# Editing an antibody against MecI

The target is the methicillin resistance regulatory protein MecI, from Bacteroidota.

Target sequence: MYLCAINISCMEKLTAKEEEVLGLFWKKGPLYVREIVELYEDPKPHFNTISTIVRALEEKGYVGHTPKGKSYQYYAIVAEEDMGKKSLSSIVGRYFKNSYLRVVSSLVEDGNIPVEDLRKLLDEVEKSHNNKTD

Starting antibody Fv, with heavy (HC) and light (LC) chains each numbered sequentially: VH: QITLKESGPTLVKPTQTLTLTCSFSGFSLETDEVDVGWIRQPPGKALEWLALIMFTGTERHTTSLKTRLTISKDTSKNQVVLTMTNMDPVDTATYYCARDGGLGSENSIVFDIWGQGTTVTVSS VL: ELVLTQPPSVSAAPGQKVTISCSGSSSDFADLDVSWYQQLPGTAPKLLIYDNDERASGIPDRFSGSKSGTSATLGITGLQTGDEADYYCGTTDGTGTAVVFGGGTELTVL

Predicted complex (target, then binder):
């Protein structure tokens, strides 16, 4: 059993190529290795190159497979939004001293989040919390 | 018993479009996971692979003829169709369809059953 | 682009052994699987060997295949006059999406 398959924050890091291929599953759904090769522009990557990347993703718990005759149809186990959360956590740790509030402060300072929108969000969160306790 | 049979015109004029049909019996394109290819052989010359359509519907074509070839399948008719545009006398050959029934490894296409071939002459 | 090279012709007497070579133009060929096809005069090709050394159904064990590095070999023992044919090696390129045949070898049994 892969304990890290349940908690993405403890999962092994991906290489750039592994992230690229994982992204193809999110865009296209389940894929055979030959189909992944087809998605690349010429010159096409070698089958064994893609197969090695997909097997690494499977070993790390990011994809699974369904047997289909002599082939395997692979699919993403880890959702794109969960990878987004992991990437954000990494950035926050590396550049914002593990403070999500520093990130929000920076976005407000830059004008990417208007103060009014932040106030609205806080109100919605508080409203949702009060409804839950009732 | 599995059989493949090519059909289409035996004589085509230069610049015309050739359409060949491969009809199957003994297996189903709809339910069986097989790939189908087309191979040609000019008189006295070597085999030349032209195109492949995978059981998933994905298509491949030999690079030198990619702009002239179309391969498609009609699972309801249990047929695969090859279309080749702008025919030239050098395209005179016997055209074979063949299937890959899944014998080889995943990255390998192995043609285990062939049709008898159909001879196409391109002449004005 | 991968090219498979075969001798144009080979010959041997009935009962003898013959080998037919297939050489790949790229080092990638070392990792690719080879198939062998027999084409009797006036007939369609017929699969003999796949995955370098696996015989297709119904093929007698006097047909054998092997592969080492960038060279594959079809061996035929106990030659019969009915073995006179053209023999083709084939492979799928490194992308898994294109098929390549050798130029063929004409076997004459004398």
């Amino acid at each position: 059993m892969y304990l890290c398959a349940i908690n993405i924050s403890c999962m092994e890091k991906l290489t750039a190529k592994e992230e690229e291929v994982l992204g193809l599953f999110w865009k296209k759904g389940p894929l055979y290795v030959r189909e992944i090769v087809e998605l690349y522009e010429d010159p096409k990557p070698h089958f064994n190159t893609i197969s090695t990347i997909v097997r690494a993703l499977e070993e790390k718990g990011y994809v699974g497979h369904t047997p289909k005759g002599k082939s395997y149809q692979y699919y993403a186990i880890v959702a794109e939004e969960d990878m987004g959360k992991k990437s954000l956590s990494s950035i926050v740790g590396r550049y914002f001293k593990n403070s999500y509030l520093r990130v929000v402060s920076s976005l407000v300072e830059d004008g990417n989040i208007p103060v009014e929108d932040l106030r609205k969000l806080l109100d919605e969160v508080e409203k949702s919390h009060n409804n839950k306790t009732d | 018993q599995i059989t493949l049979k090519e059909s289409g015109p035996t004589l085509v004029k230069p610049t015309q479009t050739l359409t060949l049909t491969c009809s199957f019996s003994g297996f189903s394109l709809e339910t069986d996971e097989v790939d189908v290819g087309w191979i040609r052989q000019p008189p006295g010359k070597a085999l030349e692979w032209l195109a492949l359509i995978m059981f998933t519907g994905t298509e491949r074509h030999t690079t030198s003829l990619k702009t002239r070839l179309t391969i498609s399948k009609d699972t309801s008719k249990n047929q695969v169709v090859l279309t080749m545009t702008n025919m030239d006398p050098v395209d005179t050959a016997t055209y074979y369809c063949a299937r890959d029934g899944g014998l080889g490894s995943e990255n390998s296409i192995v043609f285990d059953i062939w049709g008898q071939g159909t001879t196409v002459t391109v002449s004005s | 682009e991968l090219v498979l090279t075969q001798p144009p012709s080979v010959s041997a007497a009935p009962g003898q052994k013959v080998t037919i070579s297939c050489s790949g133009s790229s080092s990638d060929f070392a990792d690719l699987d080879v198939s062998w096809y027999q084409q009797l005069p006036g007939t369609a090709p017929k699969l003999l060997i796949y995955d370098n050394d696996e015989r297709a159904s119904g093929i007698p064990d006097r047909f054998s295949g092997s592969k080492s590095g960038t060279s594959a070999t079809l061996g035929i023992t106990g030659l019969q006059t009915g073995d006179e044919a053209d023999y083709y090696c084939g492979t799928t390129d490194g992308t898994g999406t294109a098929v390549v045949f050798g130029g063929g070898t004409e076997l004459t049994v004398l």

Every structure and every effect on binding described here is computed, not measured.

## Trial 1

What does HC E106D + LC D33Y do to the starting design? The variant is predicted to bind more weakly. HC E106, in CDR-H3, rests against target F47 and S71, while LC D33 has no steady partner. Aspartate keeps the charge but is one carbon shorter, so it may lose that packing. The variant has no reliable pose, however, and the bulky new tyrosine could also be responsible. The starting design remains the current lead.

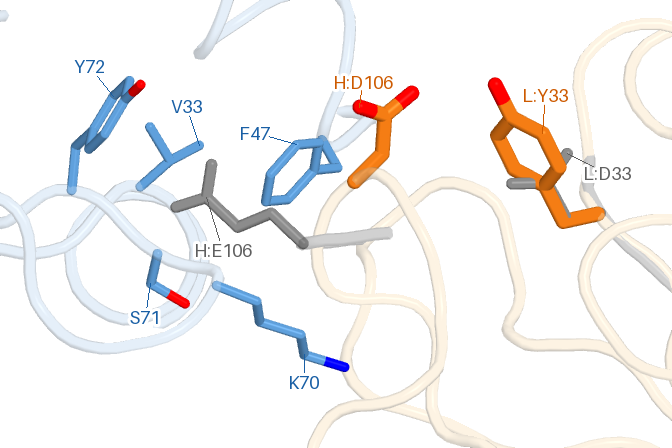
HC E106D + LC D33Y overlaid on the earlier pose near target F47 and S71, with old side chains gray, new ones orange and target residues blue. These views use one predicted model apiece and draw its polar contacts as dashes; the description keeps to bonds found in a majority of the models.

## Trial 2

How does HC D100Q + LC T95I fare? This pair is predicted to be harmful. HC D100 forms a salt bridge with target K70, which neutral glutamine cannot reproduce. LC T95, in CDR-L3, lies against target K44, and isoleucine replaces its hydroxyl with hydrocarbon. The lost charge is a plausible cause, but the variant's contacts are too uncertain to confirm it.

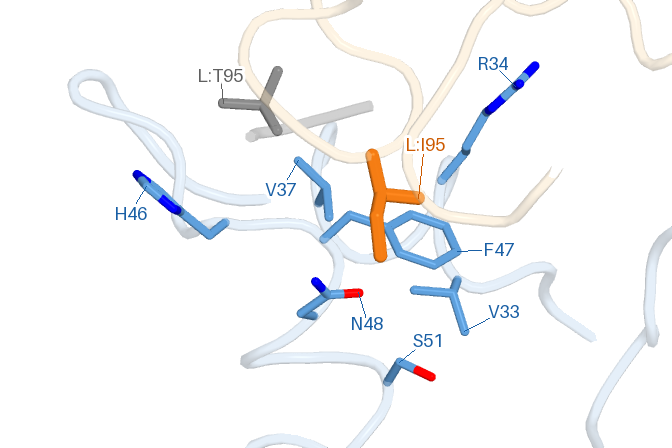
LC T95I overlaid on the earlier pose, near target R34, V37 and F47.

## Trial 3

What happens when two glycines gain side chains in HC G104Y + LC G94N? The antibody is predicted to bind more weakly. In the current lead, HC G104 grazes target K70, and LC G94 makes a backbone-to-backbone hydrogen bond with target F47. Glycine permits turns that other residues resist, so either edit might distort its loop, though no dependable structure shows this.

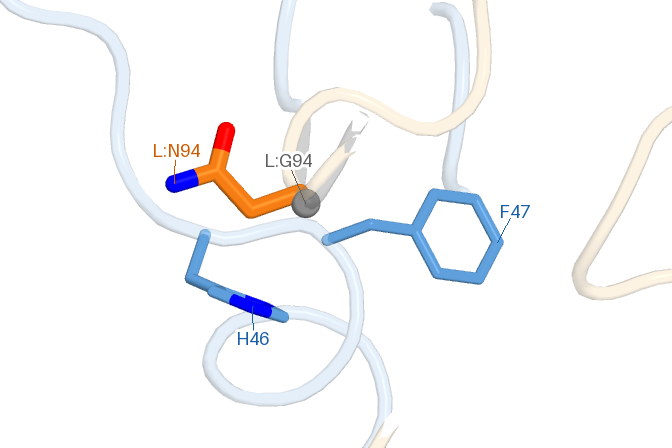
LC G94N beside target H46 and F47.

## Trial 4

Does HC F55S + HC N107D help or hurt? The edits are predicted to be harmful together. HC F55, in CDR-H2, packs against target Y32, and HC N107, in CDR-H3, against target F47. Serine offers little of the surface of an aromatic ring, while aspartate adds charge with almost no change in shape. The new pose is unresolved, and this trial alone cannot separate the two effects.

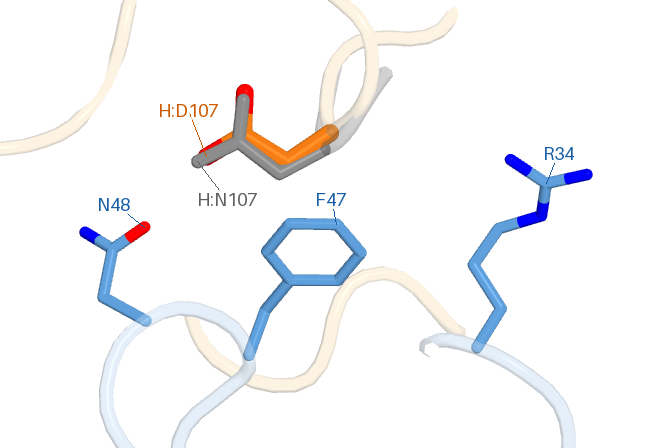
HC N107D with target R34, F47 and N48.

## Trial 5

Where does HC G104E + HC N107V take the design? It is predicted to bind more weakly than the current lead. HC G104 sits near target K70, so an acid there might seem attractive, but a salt bridge needs suitable geometry as well as opposite charges. Valine at HC 107 puts a branched, nonpolar group beside target F47. Either could disturb CDR-H3, and no clear binding arrangement emerges.

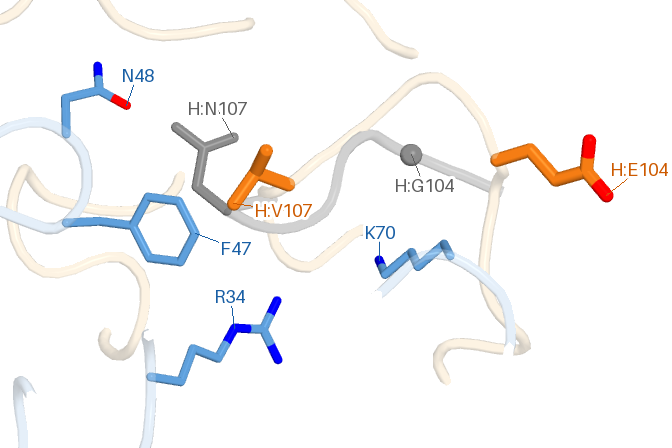
HC G104E + HC N107V overlaid on the earlier pose, near target R34, F47 and K70.

## Trial 6

What comes of adding two acids with HC M54E + HC I109E? The combination is predicted to be harmful. HC M54 packs against target R34, and HC I109 just brushes it. That arginine already has a salt bridge with HC D35, so the edits may crowd negative charges together while removing hydrophobic cover. Where the glutamates would settle is uncertain.

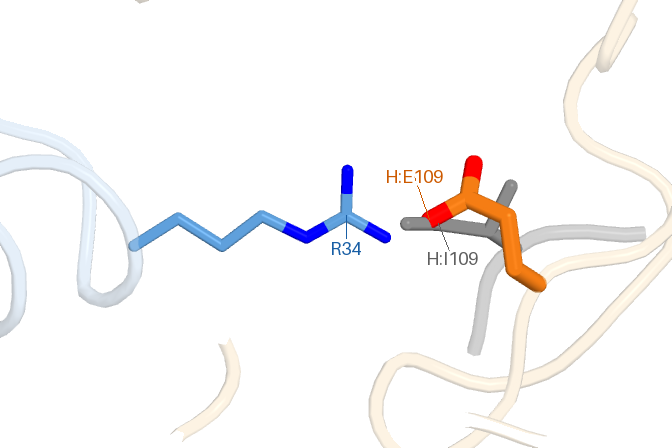
HC I109E overlaid on the earlier pose beside target R34.

## Trial 7

How does the antibody respond to HC E106T + LC D28E? It is predicted to bind more weakly, with no trustworthy pose. Threonine, like the aspartate in trial 1, is shorter than HC E106, which again suggests that reaching target F47 and S71 matters. However, LC D28 in CDR-L1 packs against target H46 and hydrogen bonds to it, and a longer acid could misalign that bond.

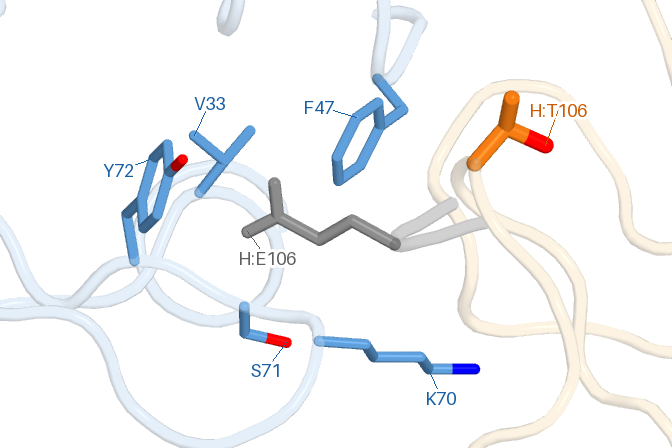
HC E106T overlaid on the earlier pose, near target F47, K70 and S71.

## Trial 8

What about HC E106D + LC T95N? These edits are predicted to be harmful. They alter the residues that meet target F47 and S71 (HC E106) and target K44 (LC T95), and the replacement contacts cannot be assigned. HC E106D has now lost with two different partners, which strengthens the suspicion against it without isolating it.

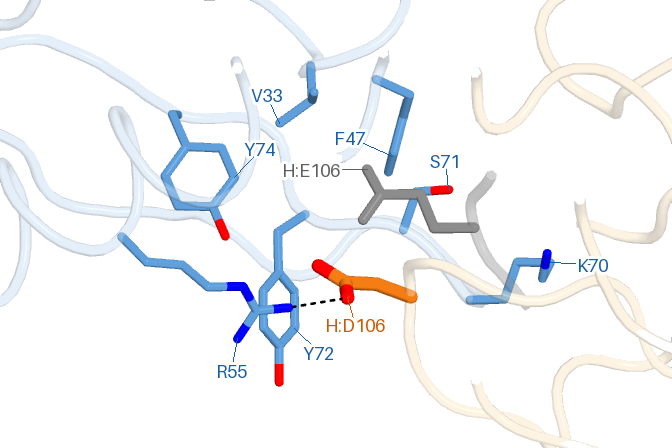
HC E106D among target V33, F47, S71 and Y72.

## Trial 9

Which way does HC S108Y + LC T95N move the prediction? The variant is predicted to bind more weakly. HC S108 hydrogen bonds to target K70 through its backbone. Tyrosine retains those backbone atoms, but its ring may push the loop out of position. Asparagine at LC 95 could instead disturb the packing on target K44, and the modelled complex is too uncertain to decide.

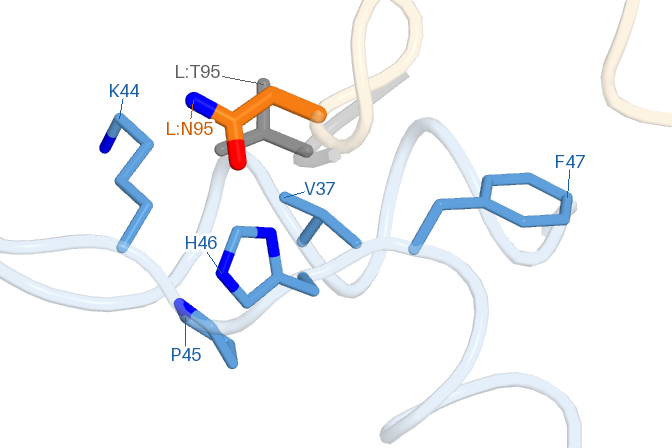
LC T95N near target V37, K44 and F47.

## Trial 10

What is the effect of HC N107D + LC D31Q? This design is predicted to bind more tightly and becomes the current lead, carrying both edits forward. HC D107 lies against target F47 just as the asparagine does, and LC 31 has no steady target contact before or after.

The gains appear elsewhere. Framework residue HC K66 forms a salt bridge with target D42, the HC G104 backbone hydrogen bonds to target K70, and LC T95 reaches target V37. The interface may have settled differently, but the edited residues' own contacts do not explain why. Since HC N107D is tolerated here, HC F55S becomes the likelier culprit in trial 4.

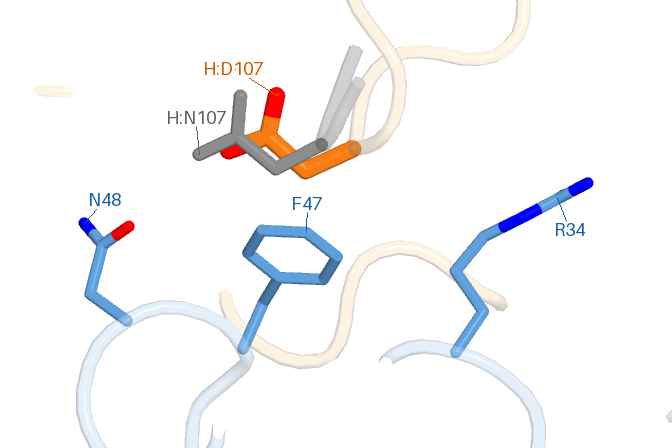
HC N107D alongside target R34, F47 and N48.

## Trial 11

How does HC M54E + HC D107V compare with the current lead? It is predicted to bind far more weakly and has no convincing pose. The edits replace the methionine against target R34 and the aspartate against target F47. Both new residues also appear in earlier losing pairs, in trials 5 and 6. HC 54 may need a nonpolar side chain and HC 107 a small polar one, though either need alone could explain this result.

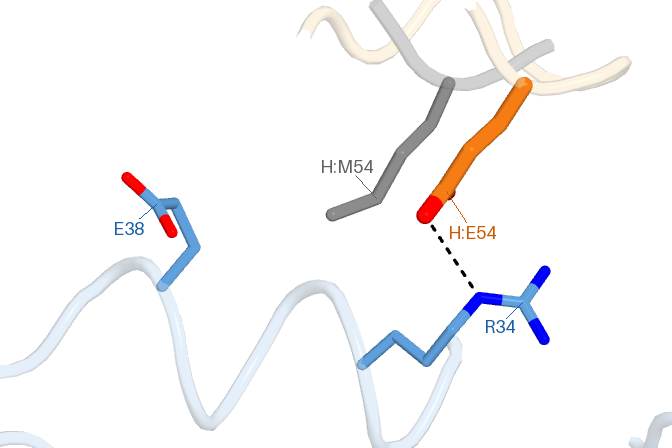
HC M54E beside target R34 and E38.

## Trial 12

What follows from HC T56W + HC E59K, both in CDR-H2? The antibody is predicted to bind far more tightly, and both edits join the current lead. HC T56 packs against target Y32 and E35 and hydrogen bonds to the latter. Tryptophan gives up that bond, keeps the packing and extends it to target R34. Its broad ring is well suited to lying against tyrosine and arginine.

Nearby, HC E33 gains packing on target K68 and G69, and HC F55 on target K68. Hydrogen bonds from HC T58 to target E35 and from HC G104 to target K70 disappear. HC 59 only skims target E38 in either form, but reversing its charge may ease repulsion, so tryptophan cannot take sole credit.

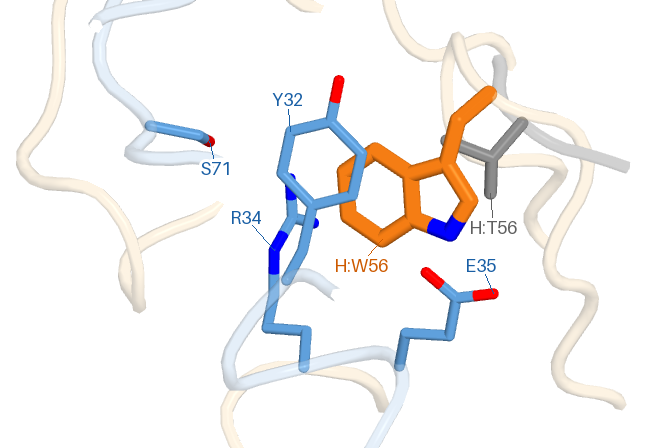
HC T56W with target Y32, R34, E35 and S71.

## Trial 13

What does HC E33Q + HC W56L bring? The pair is predicted to be very harmful. Leucine is hydrophobic but lacks the wide, flat face that HC W56 presents to target Y32, R34 and E35. Glutamine preserves the size of HC E33, which sits against target K68 and G69, but removes its charge near the lysine. Without a credible new pose, both explanations remain open.

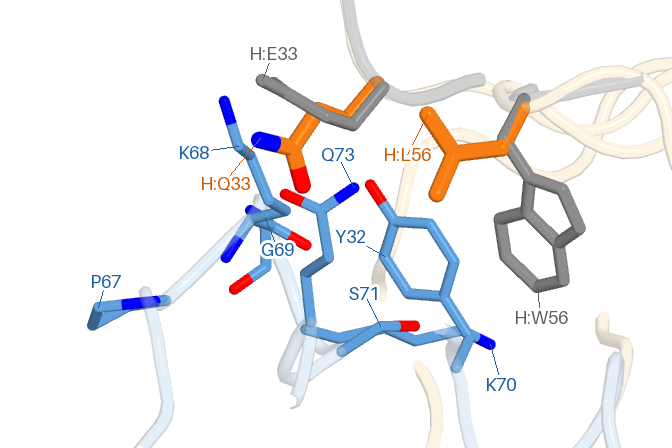
HC E33Q + HC W56L overlaid on the earlier pose, near target Y32, K68 and G69.

## Trial 14

What if two glutamates are exchanged in HC E33S + HC E106H? The result is predicted to bind much more weakly. Serine may be too short to maintain the contact of HC E33 with target K68 and G69. In the current lead, HC E106 packs on target F47 and S71 and makes a backbone hydrogen bond to target R34. A rigid histidine ring may fit there poorly, although its placement is unresolved.

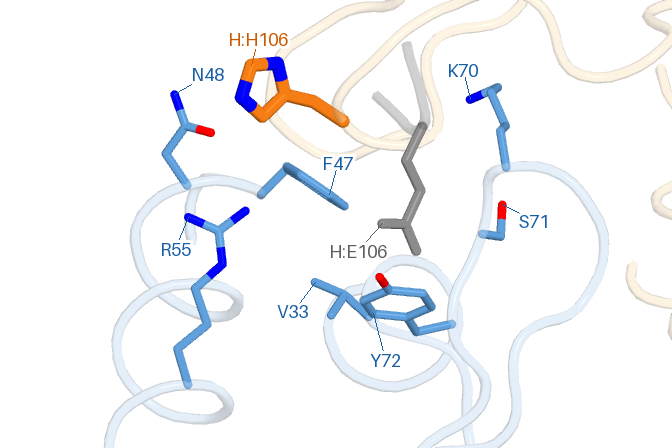
HC E106H among target F47, K70, S71 and Y72.

## Trial 15

How does HC M54D + HC W56Y turn out? It is predicted to be strongly harmful. HC M54 and HC W56 both lie against target R34, so two of that arginine's neighbours change at once. Tyrosine remains aromatic but covers less area, and aspartate is short and charged. No firm pose emerges, but all three pairs with an acid at HC 54 lose, consistent with a need for nonpolar packing there.

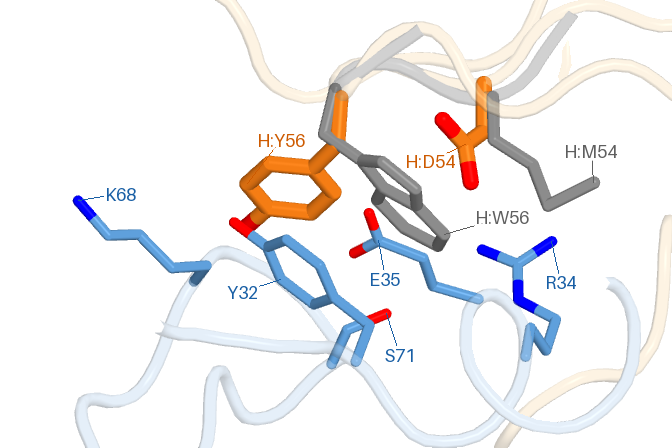
HC M54D + HC W56Y overlaid on the earlier pose, near target Y32, R34 and E35.

## Trial 16

What do the smaller residues of HC D107G + LC T95S do? The variant is predicted to bind far more weakly. HC D107 packs against target F47, whereas glycine only grazes target R34 and F47. Likewise, LC T95 packs against target V37 and K44, whereas serine merely brushes target R34, V37 and F47.

Elsewhere, HC E33 trades packing for a hydrogen bond to the target G69 backbone, and the LC G96 backbone gains one to target R34. HC F55 loses its packing on target S71, as does HC T58 on target E38. The new bonds apparently do not make up for the looser fit.

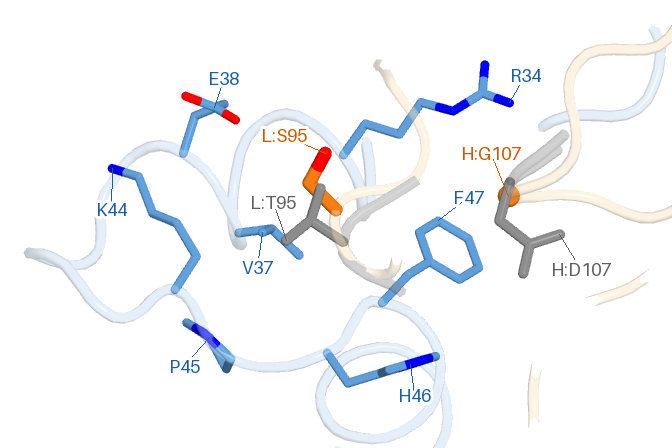
HC D107G + LC T95S near target R34, V37, K44 and F47.

## What MecI asks of a binder

The best design overall comes from trial 12. It carries HC T56W + HC E59K + HC N107D + LC D31Q and is predicted to bind far more tightly than the start, with a confidently modelled interface.

Final sequence: VH: QITLKESGPTLVKPTQTLTLTCSFSGFSLETDEVDVGWIRQPPGKALEWLALIMFWGTKRHTTSLKTRLTISKDTSKNQVVLTMTNMDPVDTATYYCARDGGLGSEDSIVFDIWGQGTTVTVSS VL: ELVLTQPPSVSAAPGQKVTISCSGSSSDFAQLDVSWYQQLPGTAPKLLIYDNDERASGIPDRFSGSKSGTSATLGITGLQTGDEADYYCGTTDGTGTAVVFGGGTELTVL

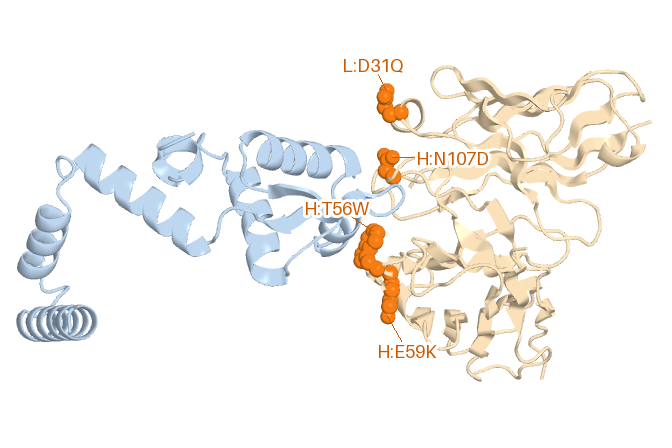
The whole final complex, with MecI pale blue, the antibody pale orange and side chains that differ from the start as orange spheres.

Because every trial pairs two edits, preferences at single positions are inferences. The predictions favor broad packing across target Y32, R34 and E35, supplied by nonpolar HC M54 and aromatic HC F55 and HC W56. Around this patch they favor matched charges: HC D35 with target R34, HC R60 with target E38, HC K66 with target D42, and HC D100 with target K70.

At target F47, they favor a long glutamate at HC 106, a small polar residue such as aspartate at HC 107, and glycine at LC 94. Glutamate suits HC 33 beside target K68, and threonine suits LC 95 against target V37 and K44. The serines at HC 105 and HC 108 hold target K70 through their backbones.

The predictions argue against acids at HC 54, smaller side chains at the packing positions, and added bulk where a loop meets MecI through its backbone.